Interviewer: Which surface does this 94-residue minibinder cover? Its target is an Lrp/AsnC family transcriptional regulator from Pseudomonadota.

Target: MQKVKLDHIDRRILHDLQAEGRITNVELSKRAGISAPPCLRRVRALEENGYILGYHADLDPKALGYHVTVFAQVGLSSQAEPDLEAFENTVQQWPEVRECFMLAGETDFLLKIVAADWDAYQEFLTTKLTATPNINHVRSSLSIRAAKTEPGVPIDLAVPGDELEEGDNSGDAEEAEPG

Starting binder: MMVFVLSDPAITVTVYVQPFEGRDGRLIAKFTEDTRLNRAVPAAERRRSLRLALRASSEMRRIAMGDIRSVAELRRQLDAVAARYRRAARRARR

The predicted pose of the binder on its target:
Amino acid sequence: MQKVKLDHIDRRILHDLQAEGRITNVELSKRAGISAPPCLRRVRALEENGYILGYHADLDPKALGYHVTVFAQVGLSSQAEPDLEAFENTVQQWPEVRECFMLAGETDFLLKIVAADWDAYQEFLTTKLTATPNINHVRSSLSIRAAKTEPGVPIDLAVPGDELEEGDNSGDAEEAEPG
Amino acid sequence: MMVFVLSDPAITVTVYVQPFEGRDGRLIAKFTEDTRLNRAVPAAERRRSLRLALRASSEMRRIAMGDIRSVAELRRQLDAVAARYRRAARRARR
């Protein structure tokens, strides 16, 4: 697998899109220091090359009636690959489960689960999670509050005045901005 | 840390309640629920046992997340729930 080298303009685009998913291409291009047509072409390339996987809104769970978040540590009775895959596939069918991670260590999976209230979580636990074949153990921890929620990854931006350190070959395109 | 074991031959539900002082100075509690299944017991029996234990756990959670006047009062209320569960669990097995 060959890594595609990102230039400072690509990093600025990724940084700003991660922070403001509804930023217009015109505003994004201004911040990146290029005209709109080459900015759009770079965004498309970042999408095509797999640097940008998608765009999503951040929603307030409580405003939508989801008043509890539970982190569930799940242990299976078998760690054979088919049994792990079966659980992962089953989890895909549960909208209550927002994230699922296979972990190294004592527990097999960590799930992030949302529910209207604790009783709704208990119903999910009873009818879905513990009803699943091979479930041996579930440890449920109620989230008291989310202290920090910042999806994505940190993007290292060049200091102002450093954008020319690697040259201008990644600068704006030959295309004129329409309009 | 308070620990309450709600178990029968089909399942074990362990409830952990840890009171602490929250940011605003009032007592609040951390609540954890550990569920273990005895897979040697048929699934329908496990489900019935689990629903009984989880009802008690849910009541414990409501108490722990409500107004806590003191640690001693919290313990008395949770002990009462555990006692009711044990009586109900014995009846359900007969």
């Amino acid at each position: 697998m060959q890594k595609v080298k990102l230039d400072h303009i690509d990093r600025r685009i990724l940084h700003d899109l991660q922070a403001e998913g509804r930023i217009t291409n015109v505003e994004l291009s201004k911040r990146a220091g290029i005209s709109a047509p080459p900015c759009l072409r770079r965004v498309r390339a970042l999408e095509e090359n797999g640097y940008i996987l998608g765009y999503h809104a951040d929603l307030d769970p409580k405003a939508l009636g989801y008043h509890v978040t539970v982190f569930a540590q799940v242990g299976l009775s078998s760690q054979a690959e088919p049994d792990l895959e079966a659980f992962e596939n089953t989890v895909q069918q549960w909208p209550e489960v927002r994230e699922c991670f296979m972990l190294a260590g004592e527990t097999d999976f960590l799930l992030k689960i949302v529910a209207a209230d604790w009783d709704a979580y208990q119903e999910f636990l009873t009818t879905k999670l513990t009803a699943t074949p091979n479930i041996n153990h579930v440890r449920s921890s109620l989230s008291i509050r989310a202290a920090k929620t910042e999806p994505g990854v940190p993007i290292d931006l060049a200091v102002p005045g450093d954008e020319l350190e690697e040259g201008d070959n990644s600068g704006d395109a030959e295309e004129a901005e329409p309009g | 840390m308070m620990v309450f074991v709600l178990s029968d031959p089909a399942i074990t539900v362990t409830v952990y309640v840890q009171p602490f002082e929250g940011r605003d100075g009032r007592l609040i509690a951390k609540f954890t629920e550990d569920t273990r299944l005895n897979r040697a017991v048929p699934a329908a029996e496990r489900r019935r046992s689990l629903r009984l234990a989880l009802r008690a756990s849910s009541e414990m959670r409501r108490i722990a997340m409500g107004d806590i006047r003191s640690v001693a009062e919290l313990r008395r209320q949770l002990d009462a729930v555990a006692a009711r569960y044990r009586r109900a669990a014995r009846r359900a097995r007969r």

Designer: It covers an exposed strand edge, target Asn136 to Leu142, and the neighboring helix, Trp118 to Thr127. The binder's third strand pairs with that edge, while its helix lies against the target's. Nothing here is measured: the structures and all effects on binding are computed.

Interviewer: Take Phe20Val with Arg39Tyr. Binder Phe20 rests on target Ile144, while Arg39, in a loop, meets Asn134 and the Ile135 backbone. Would this mutant be preferred over the reference, our best design so far?

Designer: No, the reference is predicted to bind better. Tyr39 hydrogen-bonds to the target loop's backbone, but the smaller Val20 loses Ile144. Either substitution could be responsible.

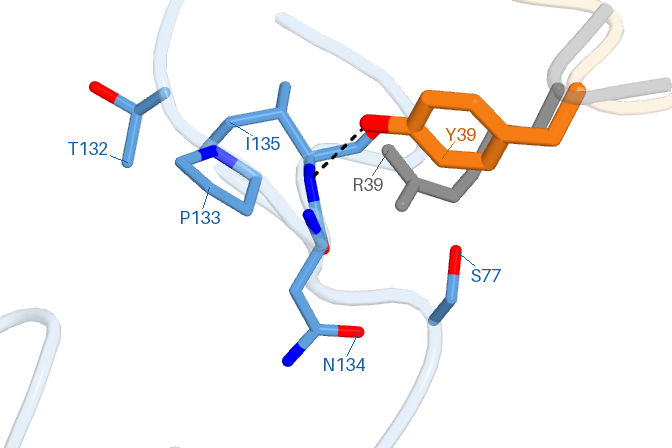
Arg39Tyr beside target Asn134 and Ile135, with the old side chain gray, the new one orange and target residues blue. Dashes in these pictures mark polar contacts in a single prediction; the description keeps to bonds found in a majority of the models.

Interviewer: Strand residue Leu37 nestles against target Thr130 and Ile135, and helix residue Arg62 forms a salt bridge with Asp119. What happens with Leu37Tyr and Arg62His?

Designer: Predicted binding deteriorates sharply. Tyr37 adds a hydrogen bond to Thr130 and reaches His137, but His62 abandons the bridge. The ring may fit poorly, or the lost charge pair may matter.

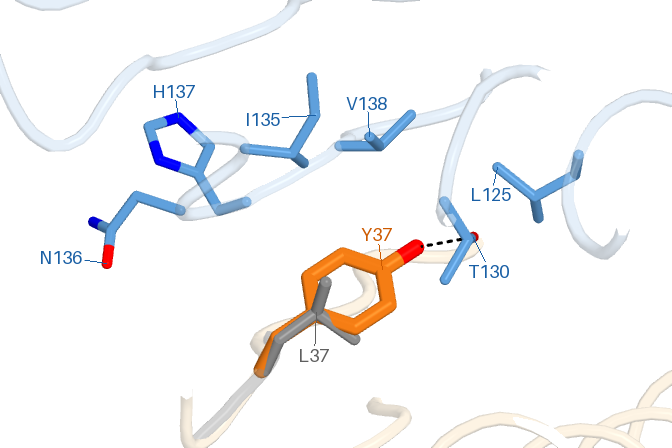
Leu37Tyr among target Thr130, Ile135 and His137.

Interviewer: Leu37 also pairs its backbone with target Asn136. How would Leu37Ser alone change engagement?

Designer: It weakens modelled engagement. Serine loses Thr130, Ile135 and the backbone pairing, suggesting that leucine's nonpolar bulk anchors this end of the strand.

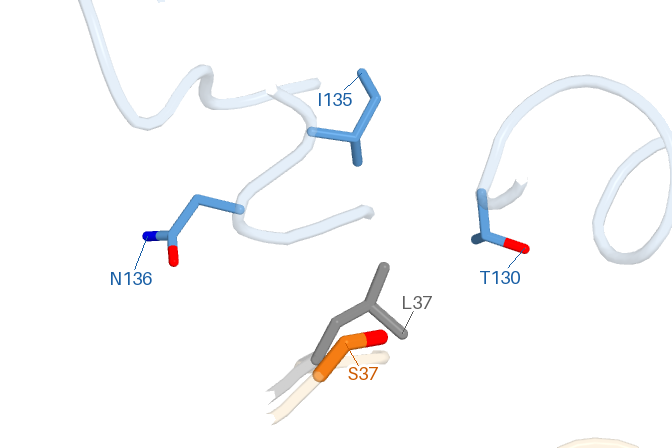
Leu37Ser near target Thr130, Ile135 and Asn136.

Interviewer: In the binder helix, Leu54 touches target Gln122 and Leu125, and Arg61 lies against Trp118. Does Leu54Gln with Arg61Ile gain affinity?

Designer: No, predicted affinity is about unchanged. Gln54 trades Leu125 for a hydrogen bond to Thr126, perhaps an even exchange, and Ile61 still covers Trp118.

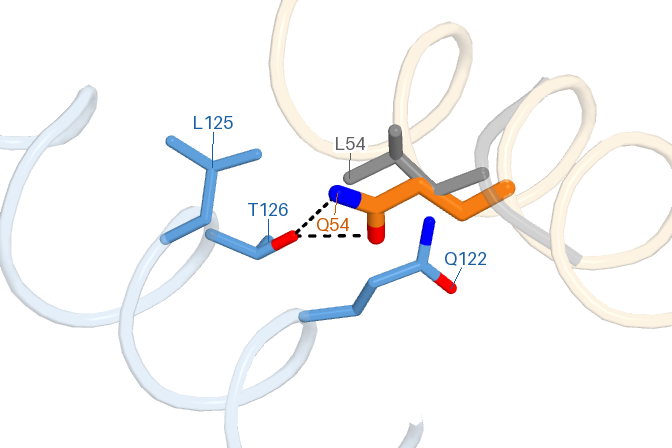
Leu54Gln beside target Gln122, Leu125 and Thr126.

Interviewer: Helix residue Arg47 hydrogen-bonds to the backbone of target Thr126. Would Arg47His be preferred?

Designer: No, neither is expected to bind better. The shorter histidine only grazes Thr126, so that bond seems dispensable.

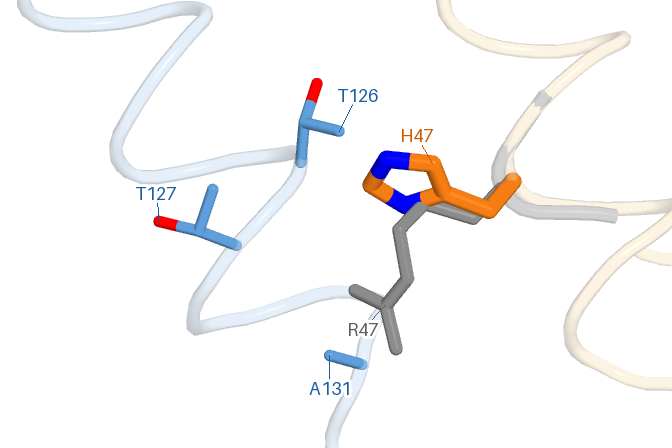
Arg47His near target Thr126 and Thr127.

Interviewer: Strand residue Glu33 touches target Trp118, hydrogen-bonds to Gln122 and pairs with the Ser140 backbone. What happens with Glu33Trp?

Designer: Computed binding deteriorates greatly. Tryptophan keeps the pairing and reaches Tyr121, but the Gln122 bond disappears, as does binder Ser58's bond to Asp119. A bulky ring probably disrupts this polar junction between strand and helix.

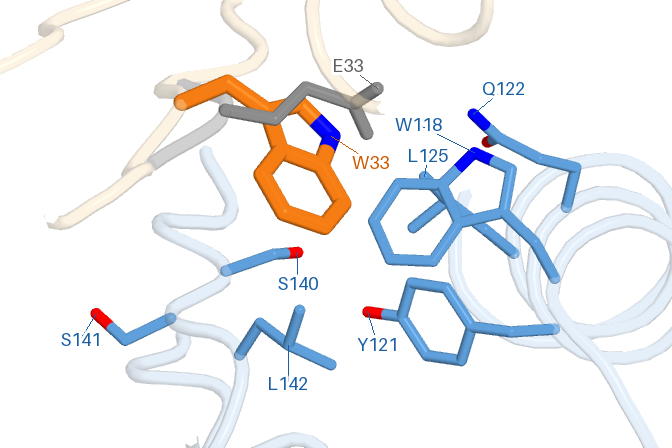
Glu33Trp among target Trp118, Tyr121, Gln122 and Ser140.

Interviewer: How would Arg61Lys, at the contact with target Trp118, change engagement?

Designer: It leaves predicted engagement level. Lysine also lies against the ring, presumably because its hydrocarbon stem serves as well as arginine's.

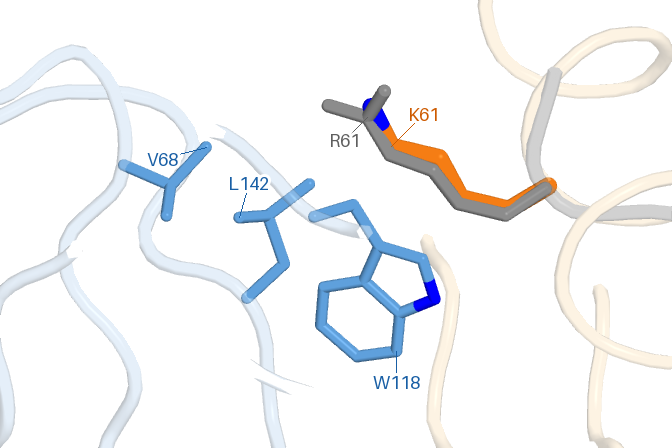
Arg61Lys beside target Trp118.

Interviewer: Leu54 meets target Gln122 and Leu125, and Ser58, a helical turn away, bonds to Asp119. Does Leu54Tyr with Ser58Val gain affinity?

Designer: No, it reduces modelled affinity. Tyr54 extends to Thr126 and Val58 touches Gln122, but valine has no hydroxyl for Asp119, and binder Glu33 leaves Trp118. The added bulk may shift the helices.

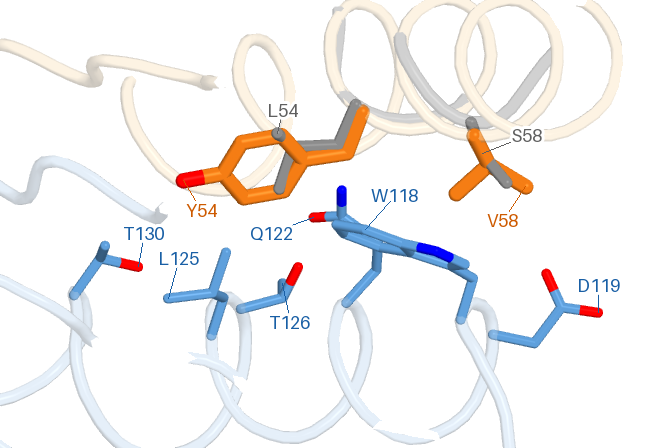
Leu54Tyr and Ser58Val facing target Asp119, Gln122, Leu125 and Thr126.

Interviewer: Strand residue Phe31 leans on target Trp118. Would Phe31Ser be preferred?

Designer: No, the two are predicted to bind similarly. That contact vanishes, along with those from binder Phe20 to Ile144 and Glu33 to Trp118. The contacts don't explain this tolerance.

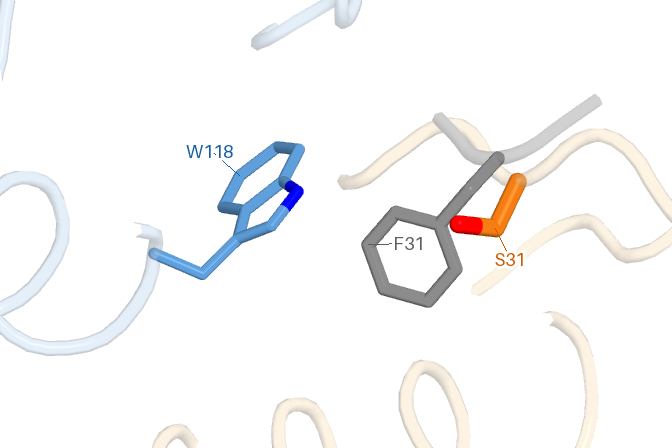
Phe31Ser near target Trp118.

Interviewer: Helix residue Leu50 touches target Thr130, next to Leu54 on Gln122 and Leu125. What happens with Leu50Ala and Leu54Met?

Designer: Expected binding deteriorates severely. Ala50 loses Thr130, Met54 retains only Leu125, and binder Arg51 no longer rests on Thr126. Together they probably loosen the fit between the helices.

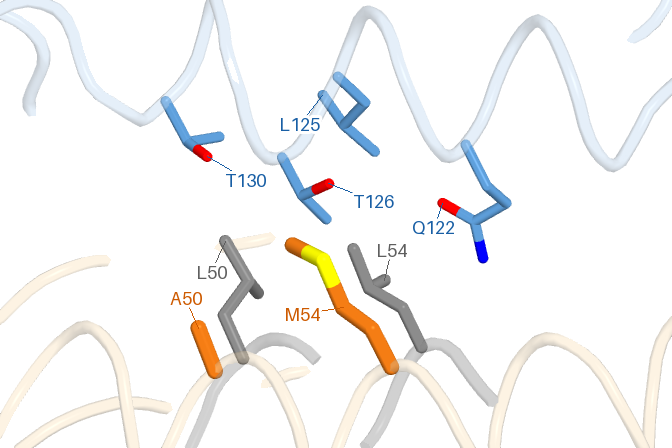
Leu50Ala and Leu54Met facing target Gln122, Leu125, Thr126 and Thr130.

Interviewer: Tyr16, on the binder's second strand, just brushes target Arg139. How would Tyr16Glu change engagement?

Designer: It strengthens predicted engagement, and this mutant becomes the reference. Glu16 forms a salt bridge with Arg139, so the likely gain is a complementary charge replacing a marginal contact.

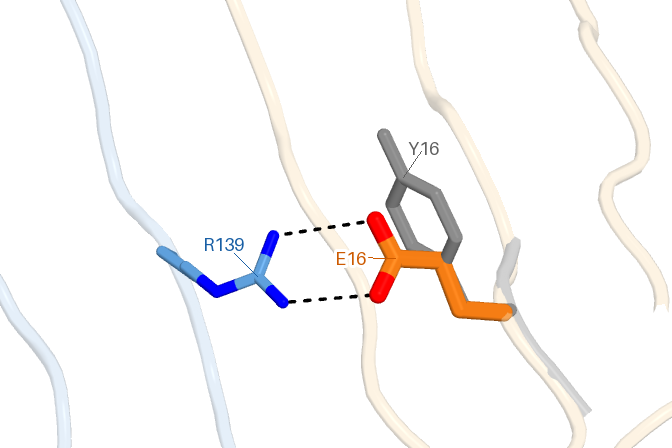
Tyr16Glu beside target Arg139.

Interviewer: Strand residue Arg36 lies on target His137, and helix residue Met65 on Leu142. Does Arg36Trp with Met65Phe gain affinity?

Designer: No, computed affinity holds about steady. Trp36 adds contact with Asn136 and a hydrogen bond to His137, while Phe65 keeps Leu142. These sites seem to accept rings without rewarding them.

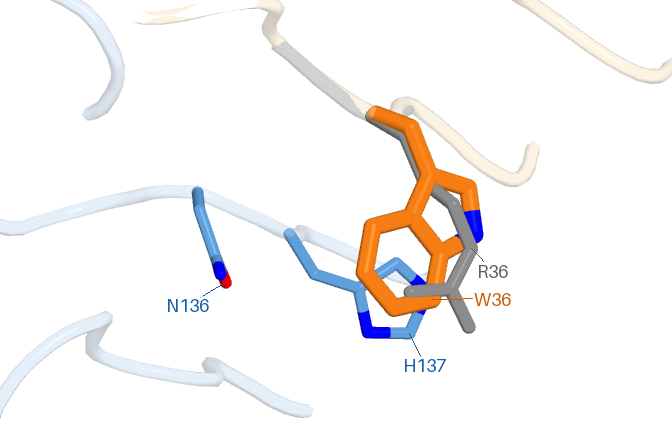
Arg36Trp beside target Asn136 and His137.

Interviewer: Leu37 sits against target Thr130 and Ile135, and Arg39 now only skims the loop around Asn134. Would Leu37Phe with Arg39Lys be preferred?

Designer: No, the reference is predicted to bind far better. Phe37 spreads onto Asn136 and His137, and Lys39 bonds to the Pro133 and Ile135 backbones, but binder Asp34 no longer rests on His137. As with tyrosine, I suspect crowding at 37, though neither ring appears alone.

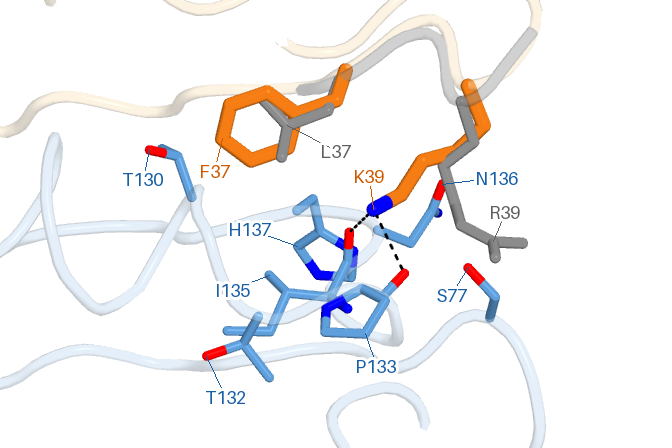
Leu37Phe and Arg39Lys near target Thr130, Pro133, Ile135 and His137.

Interviewer: Glu16 bridges to target Arg139, and Leu54 meets Gln122 and Leu125. What happens with Glu16Ile and Leu54Gln?

Designer: Modelled binding deteriorates. Ile16 cannot form the bridge, Gln54 again swaps Leu125 for Thr126, and binder Asp34 lets go of His137. Since Gln54 is tolerated in the earlier pair, the lost bridge is the likelier cause.

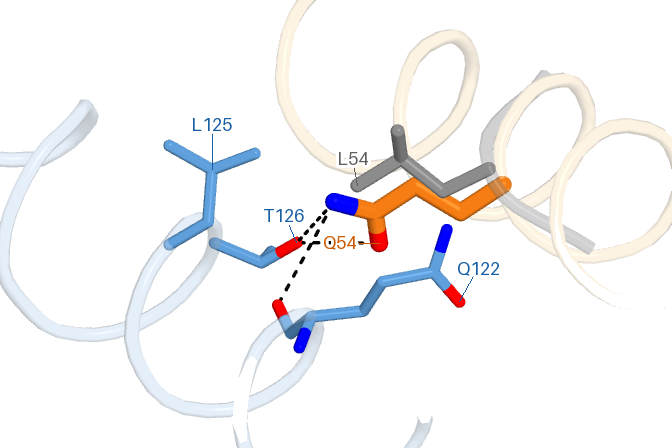
Leu54Gln against target Gln122, Leu125 and Thr126.

Interviewer: How would Arg61Gln, again at the contact with target Trp118, change engagement?

Designer: It strengthens computed engagement, so Gln61 joins Glu16 in the reference. Glutamine still touches Trp118, and no new contact explains the gain. Removing the charge might help, but the mutant with uncharged Ile61 and Gln54 shows no such benefit.

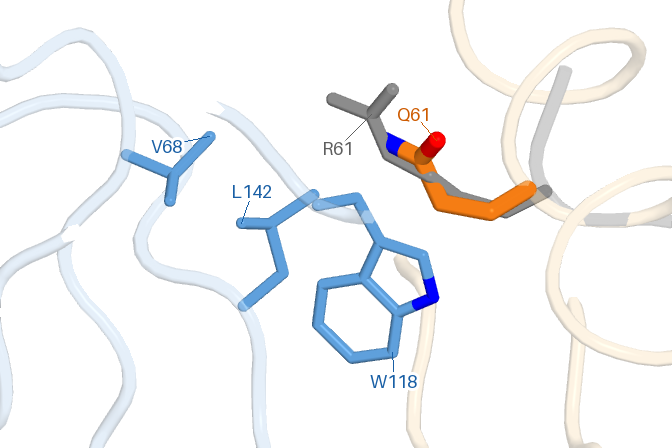
Arg61Gln beside target Trp118.

Interviewer: Arg39 now bonds to the backbone of target Pro133, and helix residue Ser57 lightly touches Trp118 and Gln122. Does Arg39Met with Ser57His gain affinity?

Designer: No, it greatly reduces predicted affinity. Met39 loses the bond and settles on Asn136, His57 finds no lasting partner, and binder Phe31 loses Trp118 and its backbone pairing with Leu142. The missing hydrogen-bond donor or the added bulk could unsettle the strand.

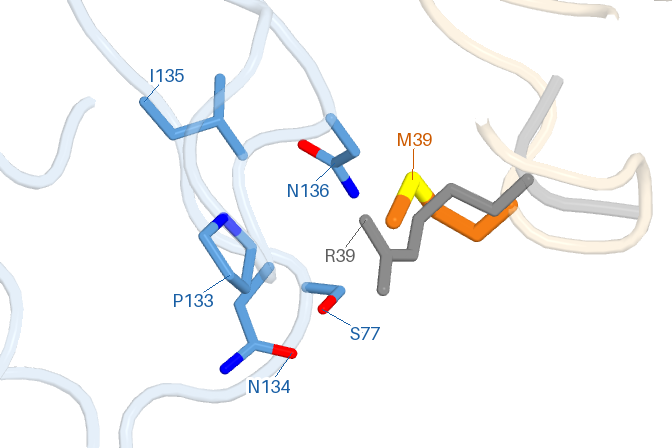
Arg39Met near target Pro133 and Asn136.

Interviewer: Helix residue Arg51 now only grazes target Thr126, and Ser57 remains near Trp118 and Gln122. Would Arg51Asp with Ser57Arg be preferred?

Designer: No, the reference is expected to bind much better. Neither newcomer makes firm contact, while binder Glu33 loses Trp118 and Gln122, and Asp34 its bond to His137. Arg57 may crowd the junction, or Asp51 may repel target Glu123, Arg51's salt-bridge partner in the starting design.

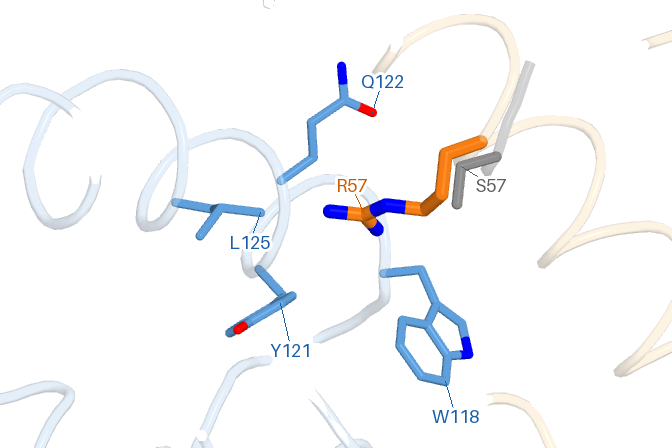
Ser57Arg near target Trp118, Gln122 and Leu125.

Interviewer: Glu33 contacts target Trp118, Gln122 and Ser140, whereas helix residue Ala56 has no regular partner. What happens with Glu33Gln and Ala56Gly?

Designer: Predicted binding improves, and both substitutions enter the reference. Gln33 keeps glutamate's contacts, Gly56 stays clear of the target, and binder Ser58 gains a hydrogen bond to Gln122. A neutral amide may better suit the neighborhood of the acidic target Asp119 and Glu123, but neither substitution can take sole credit.

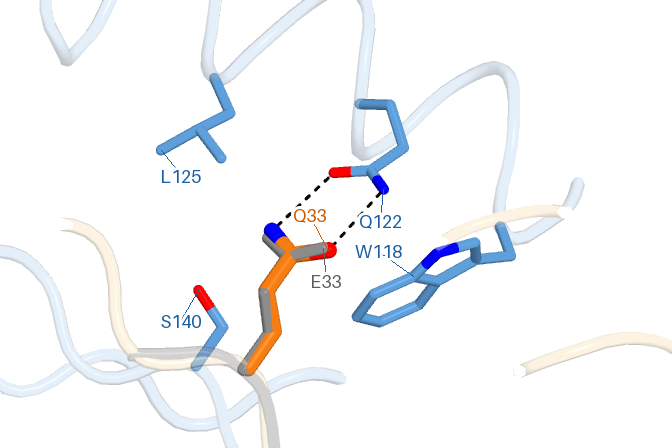
Glu33Gln among target Trp118, Gln122 and Ser140.

Interviewer: Which design is best overall?

Designer: The one carrying Tyr16Glu, Glu33Gln, Ala56Gly and Arg61Gln. It is predicted to bind far better than the starting design, with a confidently modelled interface.

Final binder: MMVFVLSDPAITVTVEVQPFEGRDGRLIAKFTQDTRLNRAVPAAERRRSLRLALRGSSEMQRIAMGDIRSVAELRRQLDAVAARYRRAARRARR

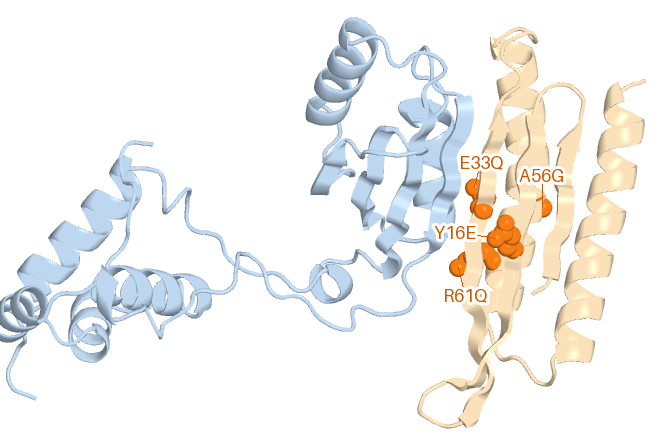
The final complex, with the target pale blue, the binder pale orange and side chains that differ from the start as orange spheres.

Interviewer: What does this target want from a binder?

Designer: The predictions favor a strand whose positions 31, 33, 35 and 37 pair with the target's backbone from Leu142 to Asn136. They favor leucine at 37 against target Thr130 and Ile135, and an acidic residue at 16 for Arg139, which binder Asp34 also bridges in the final design. Position 33 appears to suit a modest polar side chain that bonds to target Gln122.

On the binder helix, they favor keeping leucines at 50 and 54 against target Thr130 and Leu125, serine at 58 near Gln122, and glutamine at 61 on Trp118. The side chains at 31, 36, 47 and 65 look more forgiving.

They argue against tryptophan at 33 and serine at 37. Less certainly, because these come only in pairs, they discourage rings at 37, bulk at 57, alanine at 50, aspartate at 51 and replacing Arg39.